Biochemist: How does a nanobody grip a surface where charged side chains lie among greasy ones? Burying a charge costs hydration, so covering one kind means accommodating the other. The target is a MarR family DNA-binding transcriptional regulator from Bacillaceae.

Target sequence: MSDQDFFHLLNQKVRFINKQLNDCLSQYGLYKSQWSVLFLLNKEGAMTQTEITHYFHVEAPTVTRTLKRMEANNWVKRVQGNDKRERLIDLTEMAKQRYGEIEKAISEQERKMVANLSNTEKQKLYNLLQKLG

Starting nanobody: QVQLAESGGGLVQAGGSLRLSCAASGRTHSKPPPGWFRQAPGKERDFVAGIFRINGLPYYADSVKGRFTITRDNYKNTLYLQMDSLKPEDTAVYYCKGKAYDVETGEYYVVWGQGTLVTVSS

Predicted starting complex, target first:
């Protein structure tokens, strides 16, 4: 097995996972990237755009466009922080109220996608993936 | 209210090392603060290092990457910054940054410590 074969398979599986999650999320008007922002904010609390950019390891304009779209669709809001140049991004009340149902739908899809793996296999795969990079 | 207390600052020769600590106290379920910032004289407060609660992974400003190491101790509610290979341009007041939840407004707000001075002589 060449390194190229390995990475072609890995990328194919990531695309499959993202498609399944995007299909699930479409009923809520969300893409997987936007769900990732909601998940992060739910776990971390309100964050600056700079902190969000650091978490995702993507270019700042990509995060800016994602947040603008989510703000326009009432998933996130900008709130005053202590520093006027650095506003916090937080979940809206609508996002907080709907978070649990969306998380449940996502969890059901994730469970289906890993149904063929034992708990031992999931742990081994997790440990192997941490070795990349 | 969440209270943050920095310690470990001082005077050190270039090339030396210091270890900063930030202890968080206050509210139920207090957690270590997520990051360090610094402010040199006449300059704005700049990001130095952070650590995410969700996955425990650190992230750094380019100017300190490879020289500074951020860690946390969830048991002591303490954030650490190990600073190695210090340079005169690292001279600044170092602050830890935390977040607190205001139950009255339902919103998060930023909490800063009082700062600890680090002076790096040439």
């Amino acid at each position: 097995m060449s390194d190229q074969d390995f990475f072609h398979l890995l990328n194919q599986k990531v695309r499959f996972i993202n498609k399944q999650l995007n299909d699930c999320l479409s009923q809520y008007g969300l893409y997987k990237s936007q769900w990732s922002v909601l998940f992060l904010l739910n776990k971390e609390g309100a964050m600056t755009q700079t902190e969000i950019t650091h978490y995702f390891h993507v270019e700042a304009p990509t995060v800016t466009r994602t947040l603008k779209r989510m703000e326009a669709n009432n998933w996130v809001k900008r709130v005053q922080g202590n520093d006027k140049r650095e506003r916090l991004i937080d979940l809206t009340e609508m996002a907080k109220q709907r978070y649990g149902e969306i998380e449940k739908a996502i969890s059901e899809q994730e469970r289906k996608m890993v149904a063929n793996l034992s708990n031992t296999e999931k742990q081994k795969l997790y440990n192997l993936l941490q070795k990349l990079g | 209210q969440v209270q943050l207390a920095e310690s470990g600052g001082g005077l050190v020769q270039a090339g030396g090392s210091l270890r900063l600590s930030c202890a968080a106290s206050g509210r139920t379920h207090s957690k270590p603060p997520p990051g360090w910032f610094r402010q040199a004289p006449g300059k704005e407060r700049d990001f130095v290092a952070g650590i995410f609660r969700i996955n425990g992974l650190p992230y750094y400003a380019d100017s300190v990457k490879g020289r500074f190491t951020i860690t946390r101790d969830n048991y002591k509610n303490t954030l650490y910054l190990q600073m190695d290979s210090l340079k005169p341009e690292d001279t600044a007041v170092y602050y830890c940054k935390g977040k607190a939840y205001d139950v009255e407004t339902g919103e998060y707000y930023v909490v800063w410590g009082q700062g600890t001075l680090v002076t790096v002589s040439s």

Structural biologist: All the structures and outcomes here are computed predictions, not measurements. Edits always name nanobody residues, and numbering runs sequentially along each chain, without an antibody scheme.

Biochemist: Should Phe52 to Leu with Val110 to Pro be avoided?

Structural biologist: Yes, predicted binding drops, so the starting nanobody remains the working design. Phe52, in CDR2, rests against target Glu44, Met47, His54 and Tyr55, while the backbone of Val110, in CDR3, hydrogen-bonds to target Asn82. Leucine offers less surface and proline lacks an amide hydrogen. Either could matter, but the variant has no reliable pose to inspect.

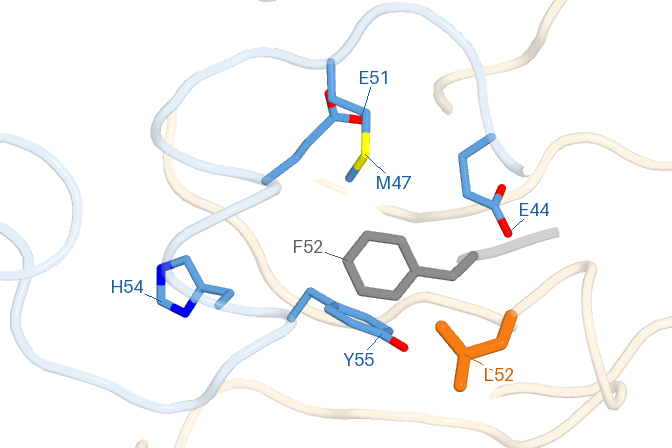
Phe52 to Leu near target Glu44, Met47 and Tyr55, with the old side chain gray, the new one orange and target residues blue. Throughout, dashed lines are the polar contacts of just the one model drawn; the text counts only contacts that most of the models share.

Biochemist: Would I regret ordering Pro32 to Leu with Asn55 to Leu?

Structural biologist: No, modelled binding improves, and this becomes the working design. In CDR1, Leu32 meets target Gly45, where proline had no steady partner. In CDR2, Asn55 only grazed target Tyr55, whereas Leu55 lies against target Tyr126. The added nonpolar contact plausibly outweighs a lost salt bridge between nanobody framework Glu44 and target Arg85.

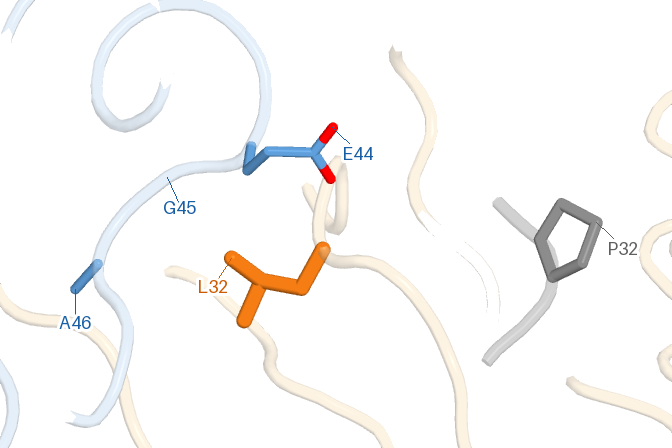
Pro32 to Leu near target Glu44, Gly45 and Ala46, with the old binder laid onto the new pose.

Biochemist: Does combining Arg53 to Lys, Pro58 to Thr, Val103 to Thr and Val110 to Tyr strengthen binding?

Structural biologist: Yes, it is predicted to, and all four carry forward. Tyr110 keeps the backbone bond to target Asn82 and the contact with Glu86, and also reaches Leu88. Lys53 holds target Glu44 as arginine did, and neither threonine has a steady partner. Nanobody Leu57 gains target Tyr55, while nanobody Lys97 loses its salt bridge to Glu51. Broader packing may explain the gain, though no edit is isolated.

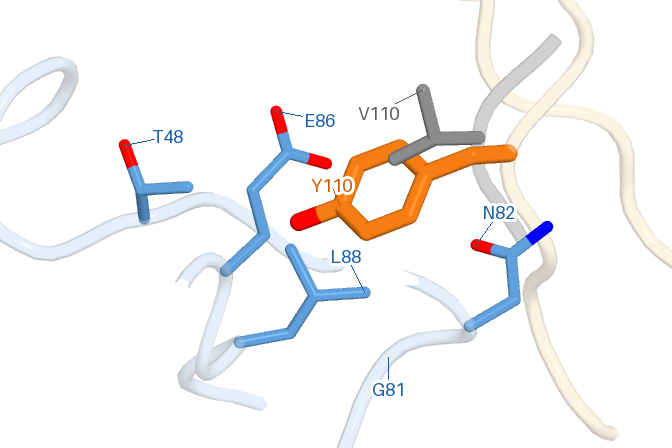
Val110 to Tyr near target Asn82, Glu86 and Leu88.

Biochemist: Should I steer clear of Pro33 to Leu, Pro34 to Asn, Leu57 to Asn and Tyr110 to Pro together?

Structural biologist: Yes, computed binding falls sharply. Pro110 still touches target Glu86 and Leu88 but loses the backbone bond to Asn82, and polar Asn57 only brushes target Tyr55. In CDR1, Leu33 finds no steady partner and Asn34 skims target Glu51. The losses probably outweigh nanobody Lys97 regaining its bridge to Glu51.

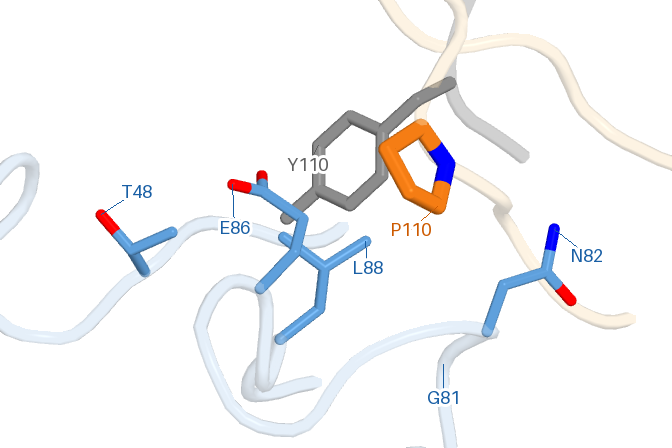
Tyr110 to Pro beside target Asn82, Glu86 and Leu88.

Biochemist: Is Lys97 to Asn with Gly106 to Gln an order I'd regret?

Structural biologist: Probably; expected binding gets worse. In CDR3, short, neutral Asn97 cannot replace lysine's salt bridge to target Glu86, a likely cost at this acidic site. Position 106 has no steady contact either way. Nearby packing shifts too, and nanobody Lys99 loses its hydrogen bond to the backbone of target Ala46.

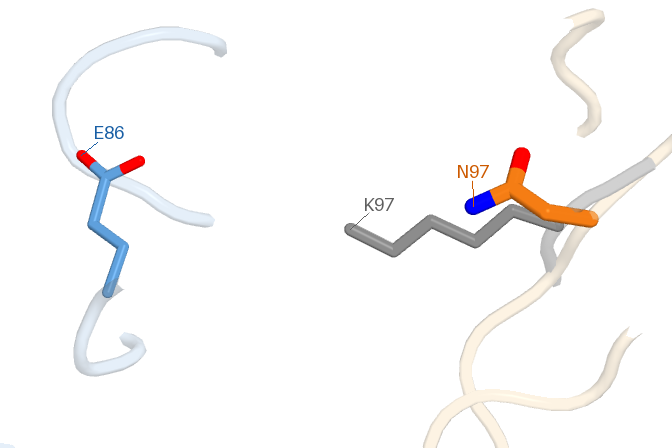
Lys97 to Asn beside target Glu86.

Biochemist: Do Ile54 to Asn, Leu55 to Val, Tyr59 to His and Tyr110 to Asn tighten binding?

Structural biologist: No, predicted binding is far weaker, with no dependable pose. In the working design, Ile54 of CDR2 nestles among target Phe39, Leu40, Lys43, Glu44 and Tyr55, where a polar amide should fit poorly. The other edits shrink side chains that meet target Tyr126, His54 and Leu88, so the blame may be shared.

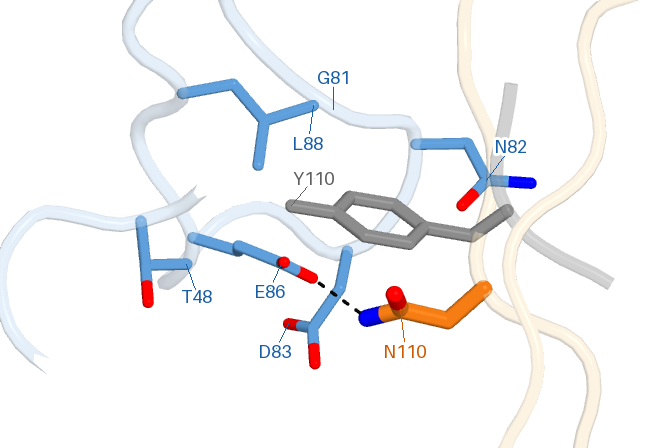
Tyr110 to Asn near target Asn82, Asp83, Glu86 and Leu88.

Biochemist: Is Pro33 to Arg with Phe52 to Ser one to avoid?

Structural biologist: Yes, modelled binding drops steeply, and the nanobody cannot be placed confidently. Serine removes the ring that covers target Glu44, Met47 and Tyr55, which seems costly. Arginine also brings bulk and charge where proline had no steady contact.

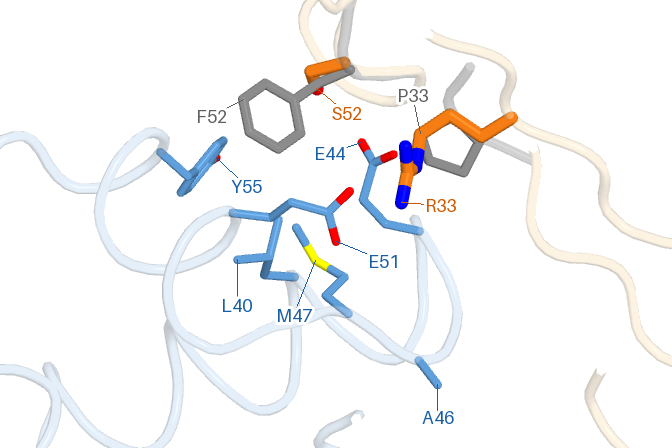
Phe52 to Ser and Pro33 to Arg near target Glu44, Met47, Glu51 and Tyr55, with the variant laid onto the earlier design's pose.

Biochemist: Would I be sorry to order Lys97 to Asn with Tyr108 to Ile?

Structural biologist: Probably; computed binding declines. The bridge to target Glu86 disappears again. In CDR3, Tyr108 spans target Gly45, Ala46 and Asp90, whereas isoleucine touches Leu88 instead. Both designs with Asn97 lose ground, suggesting that the lysine's charge helps, although neither changes it alone.

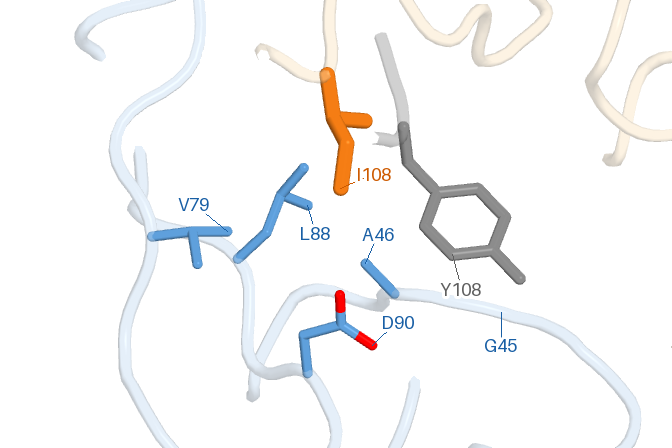
Tyr108 to Ile among target Gly45, Ala46, Leu88 and Asp90.

Biochemist: Does binding strengthen with Leu32 to Ile, Phe52 to Trp, Leu55 to Met and Tyr110 to Lys?

Structural biologist: No, it is predicted to be much weaker. Leu32 has no steady contact in the working design, but the other three positions all meet the target. Tryptophan might crowd target Met47 and Tyr55, and lysine might suit target Leu88 poorly. Without a trustworthy pose, those remain guesses.

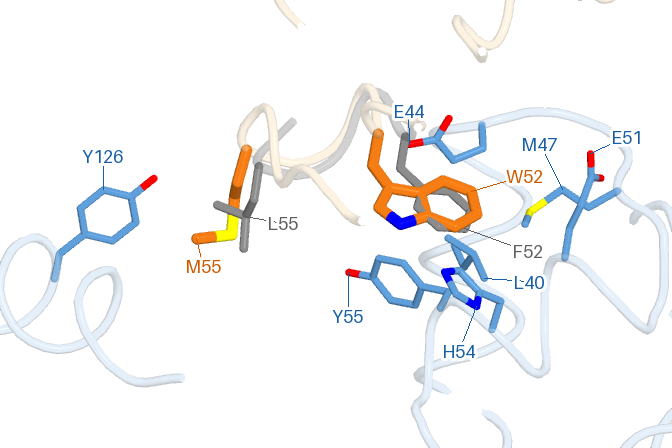
Phe52 to Trp and Leu55 to Met near target Met47, Tyr55 and Tyr126.

Biochemist: Should I avoid combining Phe52 to Lys, Ile54 to Asn, Leu57 to Trp and Tyr110 to Val?

Structural biologist: Yes, expected binding plunges, and no convincing pose emerges. Valine at 110 supports the bond to target Asn82 in the starting nanobody, so I suspect CDR2. Its nonpolar contacts around target Tyr55 are swapped for a charge, an amide and a much larger ring.

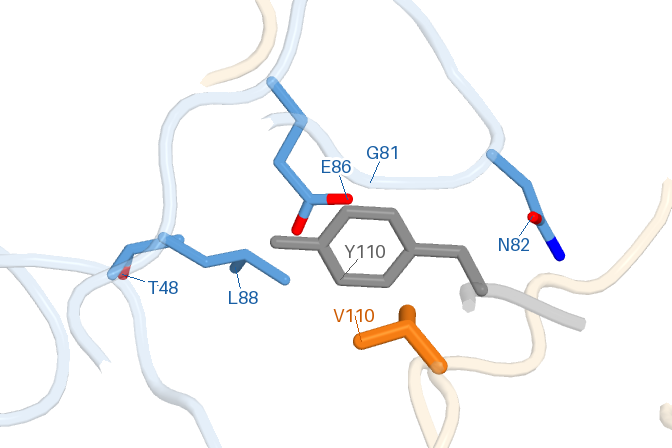
Tyr110 to Val beside target Asn82, Glu86 and Leu88.

Biochemist: Would I regret a design with Pro33 to Ile, Leu55 to Gly, Thr58 to Pro and Tyr110 to Asp?

Structural biologist: Probably; modelled binding is far worse and the pose is uncertain. Positions 33 and 58 have no steady contacts to lose. Glycine removes the side chain that meets target Tyr126, however, and aspartate could be repelled by target Glu86.

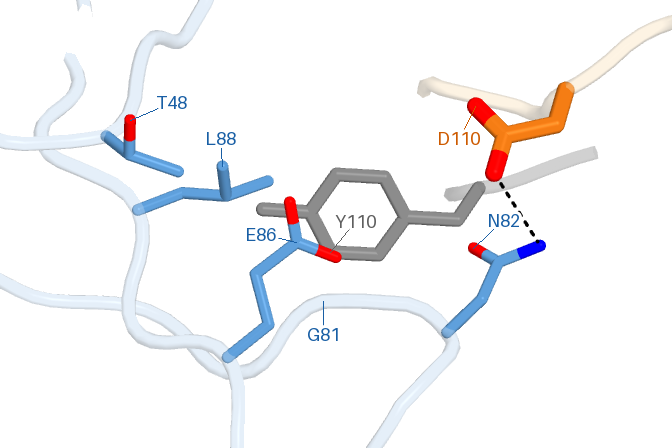
Tyr110 to Asp near target Asn82, Glu86 and Leu88.

Biochemist: Does Leu57 to Phe with Tyr59 to Leu improve the grip?

Structural biologist: No, predicted binding weakens greatly. In the working design, these CDR2 residues lean on target Tyr55 and His54, respectively. Both replacements are hydrophobic, so shape may matter as well as greasiness, but there is no reliable pose to show how.

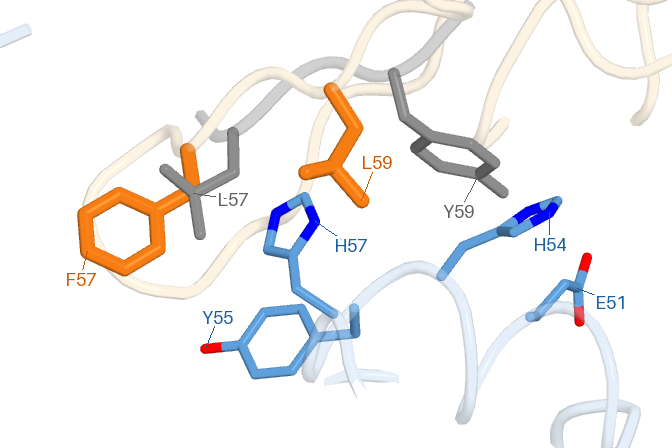
Tyr59 to Leu and Leu57 to Phe beside target His54 and Tyr55.

Biochemist: Should Pro33 to His with Ile54 to Tyr be avoided?

Structural biologist: Yes, computed binding drops a long way. Tyr54 keeps the backbone bond to target Glu44 and still touches Lys43, but loses target Phe39, Leu40 and Tyr55. The ring apparently cannot fit where branched isoleucine does. His33 merely grazes target Glu44 and Glu51, and new packing by nanobody Phe52 and Leu55 does not compensate.

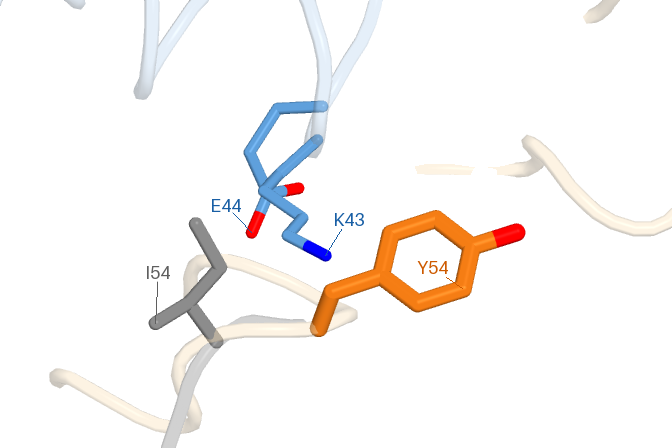
Ile54 to Tyr near target Lys43 and Glu44, with the old binder laid onto the new pose.

Biochemist: Is Leu55 to Gly with Tyr110 to Leu something I'd regret ordering?

Structural biologist: Probably; expected binding gets much worse. Leu110 preserves the bond to target Asn82 and the contacts with Glu86 and Leu88, whereas Gly55 loses target Tyr126. That points toward glycine, which may also loosen CDR2.

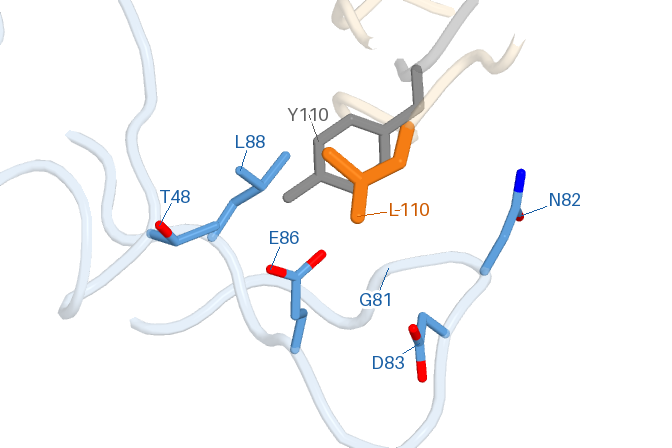
Tyr110 to Leu near target Asn82, Asp83, Glu86 and Leu88.

Biochemist: Does Pro33 to Leu with Tyr110 to Leu strengthen binding?

Structural biologist: Yes, predicted binding improves, and both edits join the working design. Leu110 keeps target Asn82 and Leu88 while giving up Glu86, and nanobody Lys97 recovers its salt bridge to target Glu51. Leu33 has no steady contact, so any contribution is probably indirect. The bridge may help, though neither edit can take sole credit. Tolerance of Leu110 here also adds to the suspicion of Gly55 in the previous design.

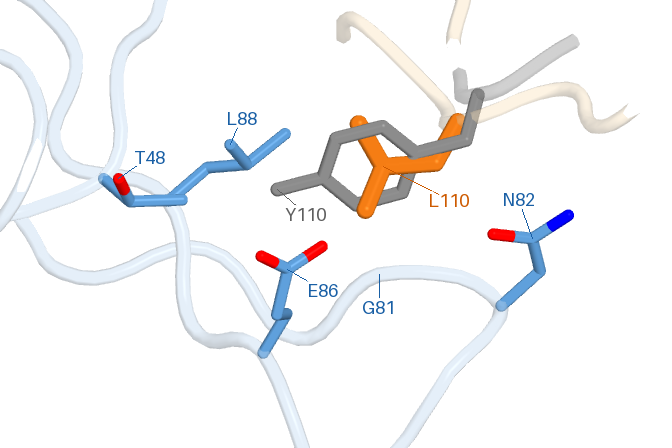
Tyr110 to Leu beside target Asn82, Glu86 and Leu88.

Biochemist: Which design is best overall?

Structural biologist: That one, with a confidently modelled interface and far better predicted binding than the start. It carries Pro32 to Leu, Pro33 to Leu, Arg53 to Lys, Asn55 to Leu, Pro58 to Thr, Val103 to Thr and Val110 to Leu.

Final nanobody: QVQLAESGGGLVQAGGSLRLSCAASGRTHSKLLPGWFRQAPGKERDFVAGIFKILGLTYYADSVKGRFTITRDNYKNTLYLQMDSLKPEDTAVYYCKGKAYDTETGEYYLVWGQGTLVTVSS

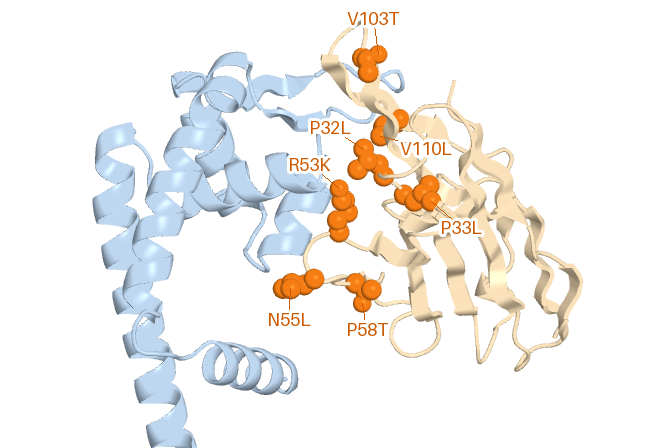
The whole final complex, with the target pale blue, the binder pale orange and side chains that differ from the start as orange spheres.

Biochemist: So what does this target want from a binder?

Structural biologist: The predictions favor a closely fitted, nonpolar CDR2: Phe52 over target Met47 and Tyr55, branched Ile54 against Phe39 and Leu40, Leu57 on Tyr55 and Tyr59 on His54. The backbone at nanobody positions 53 and 54 bonds to target Glu44. Leucine also looks preferable at nanobody position 55, although its Tyr126 contact is not evident in the final complex.

In CDR3, they favor Lys97 pairing with target Glu51 and Glu86, Lys99 bonding to the target backbone at Glu44 and Ala46, and Tyr108 covering target Gly45, Ala46 and Asp90. Position 110 does best with leucine or tyrosine, reaching target Leu88 while its backbone bonds to Asn82.

Because the edits come in groups, the warnings are inferences: avoid replacing the nanobody's Phe52, putting polar or bulky residues at 54, using glycine at 55, removing the charge at 97, or placing proline or a charge at 110.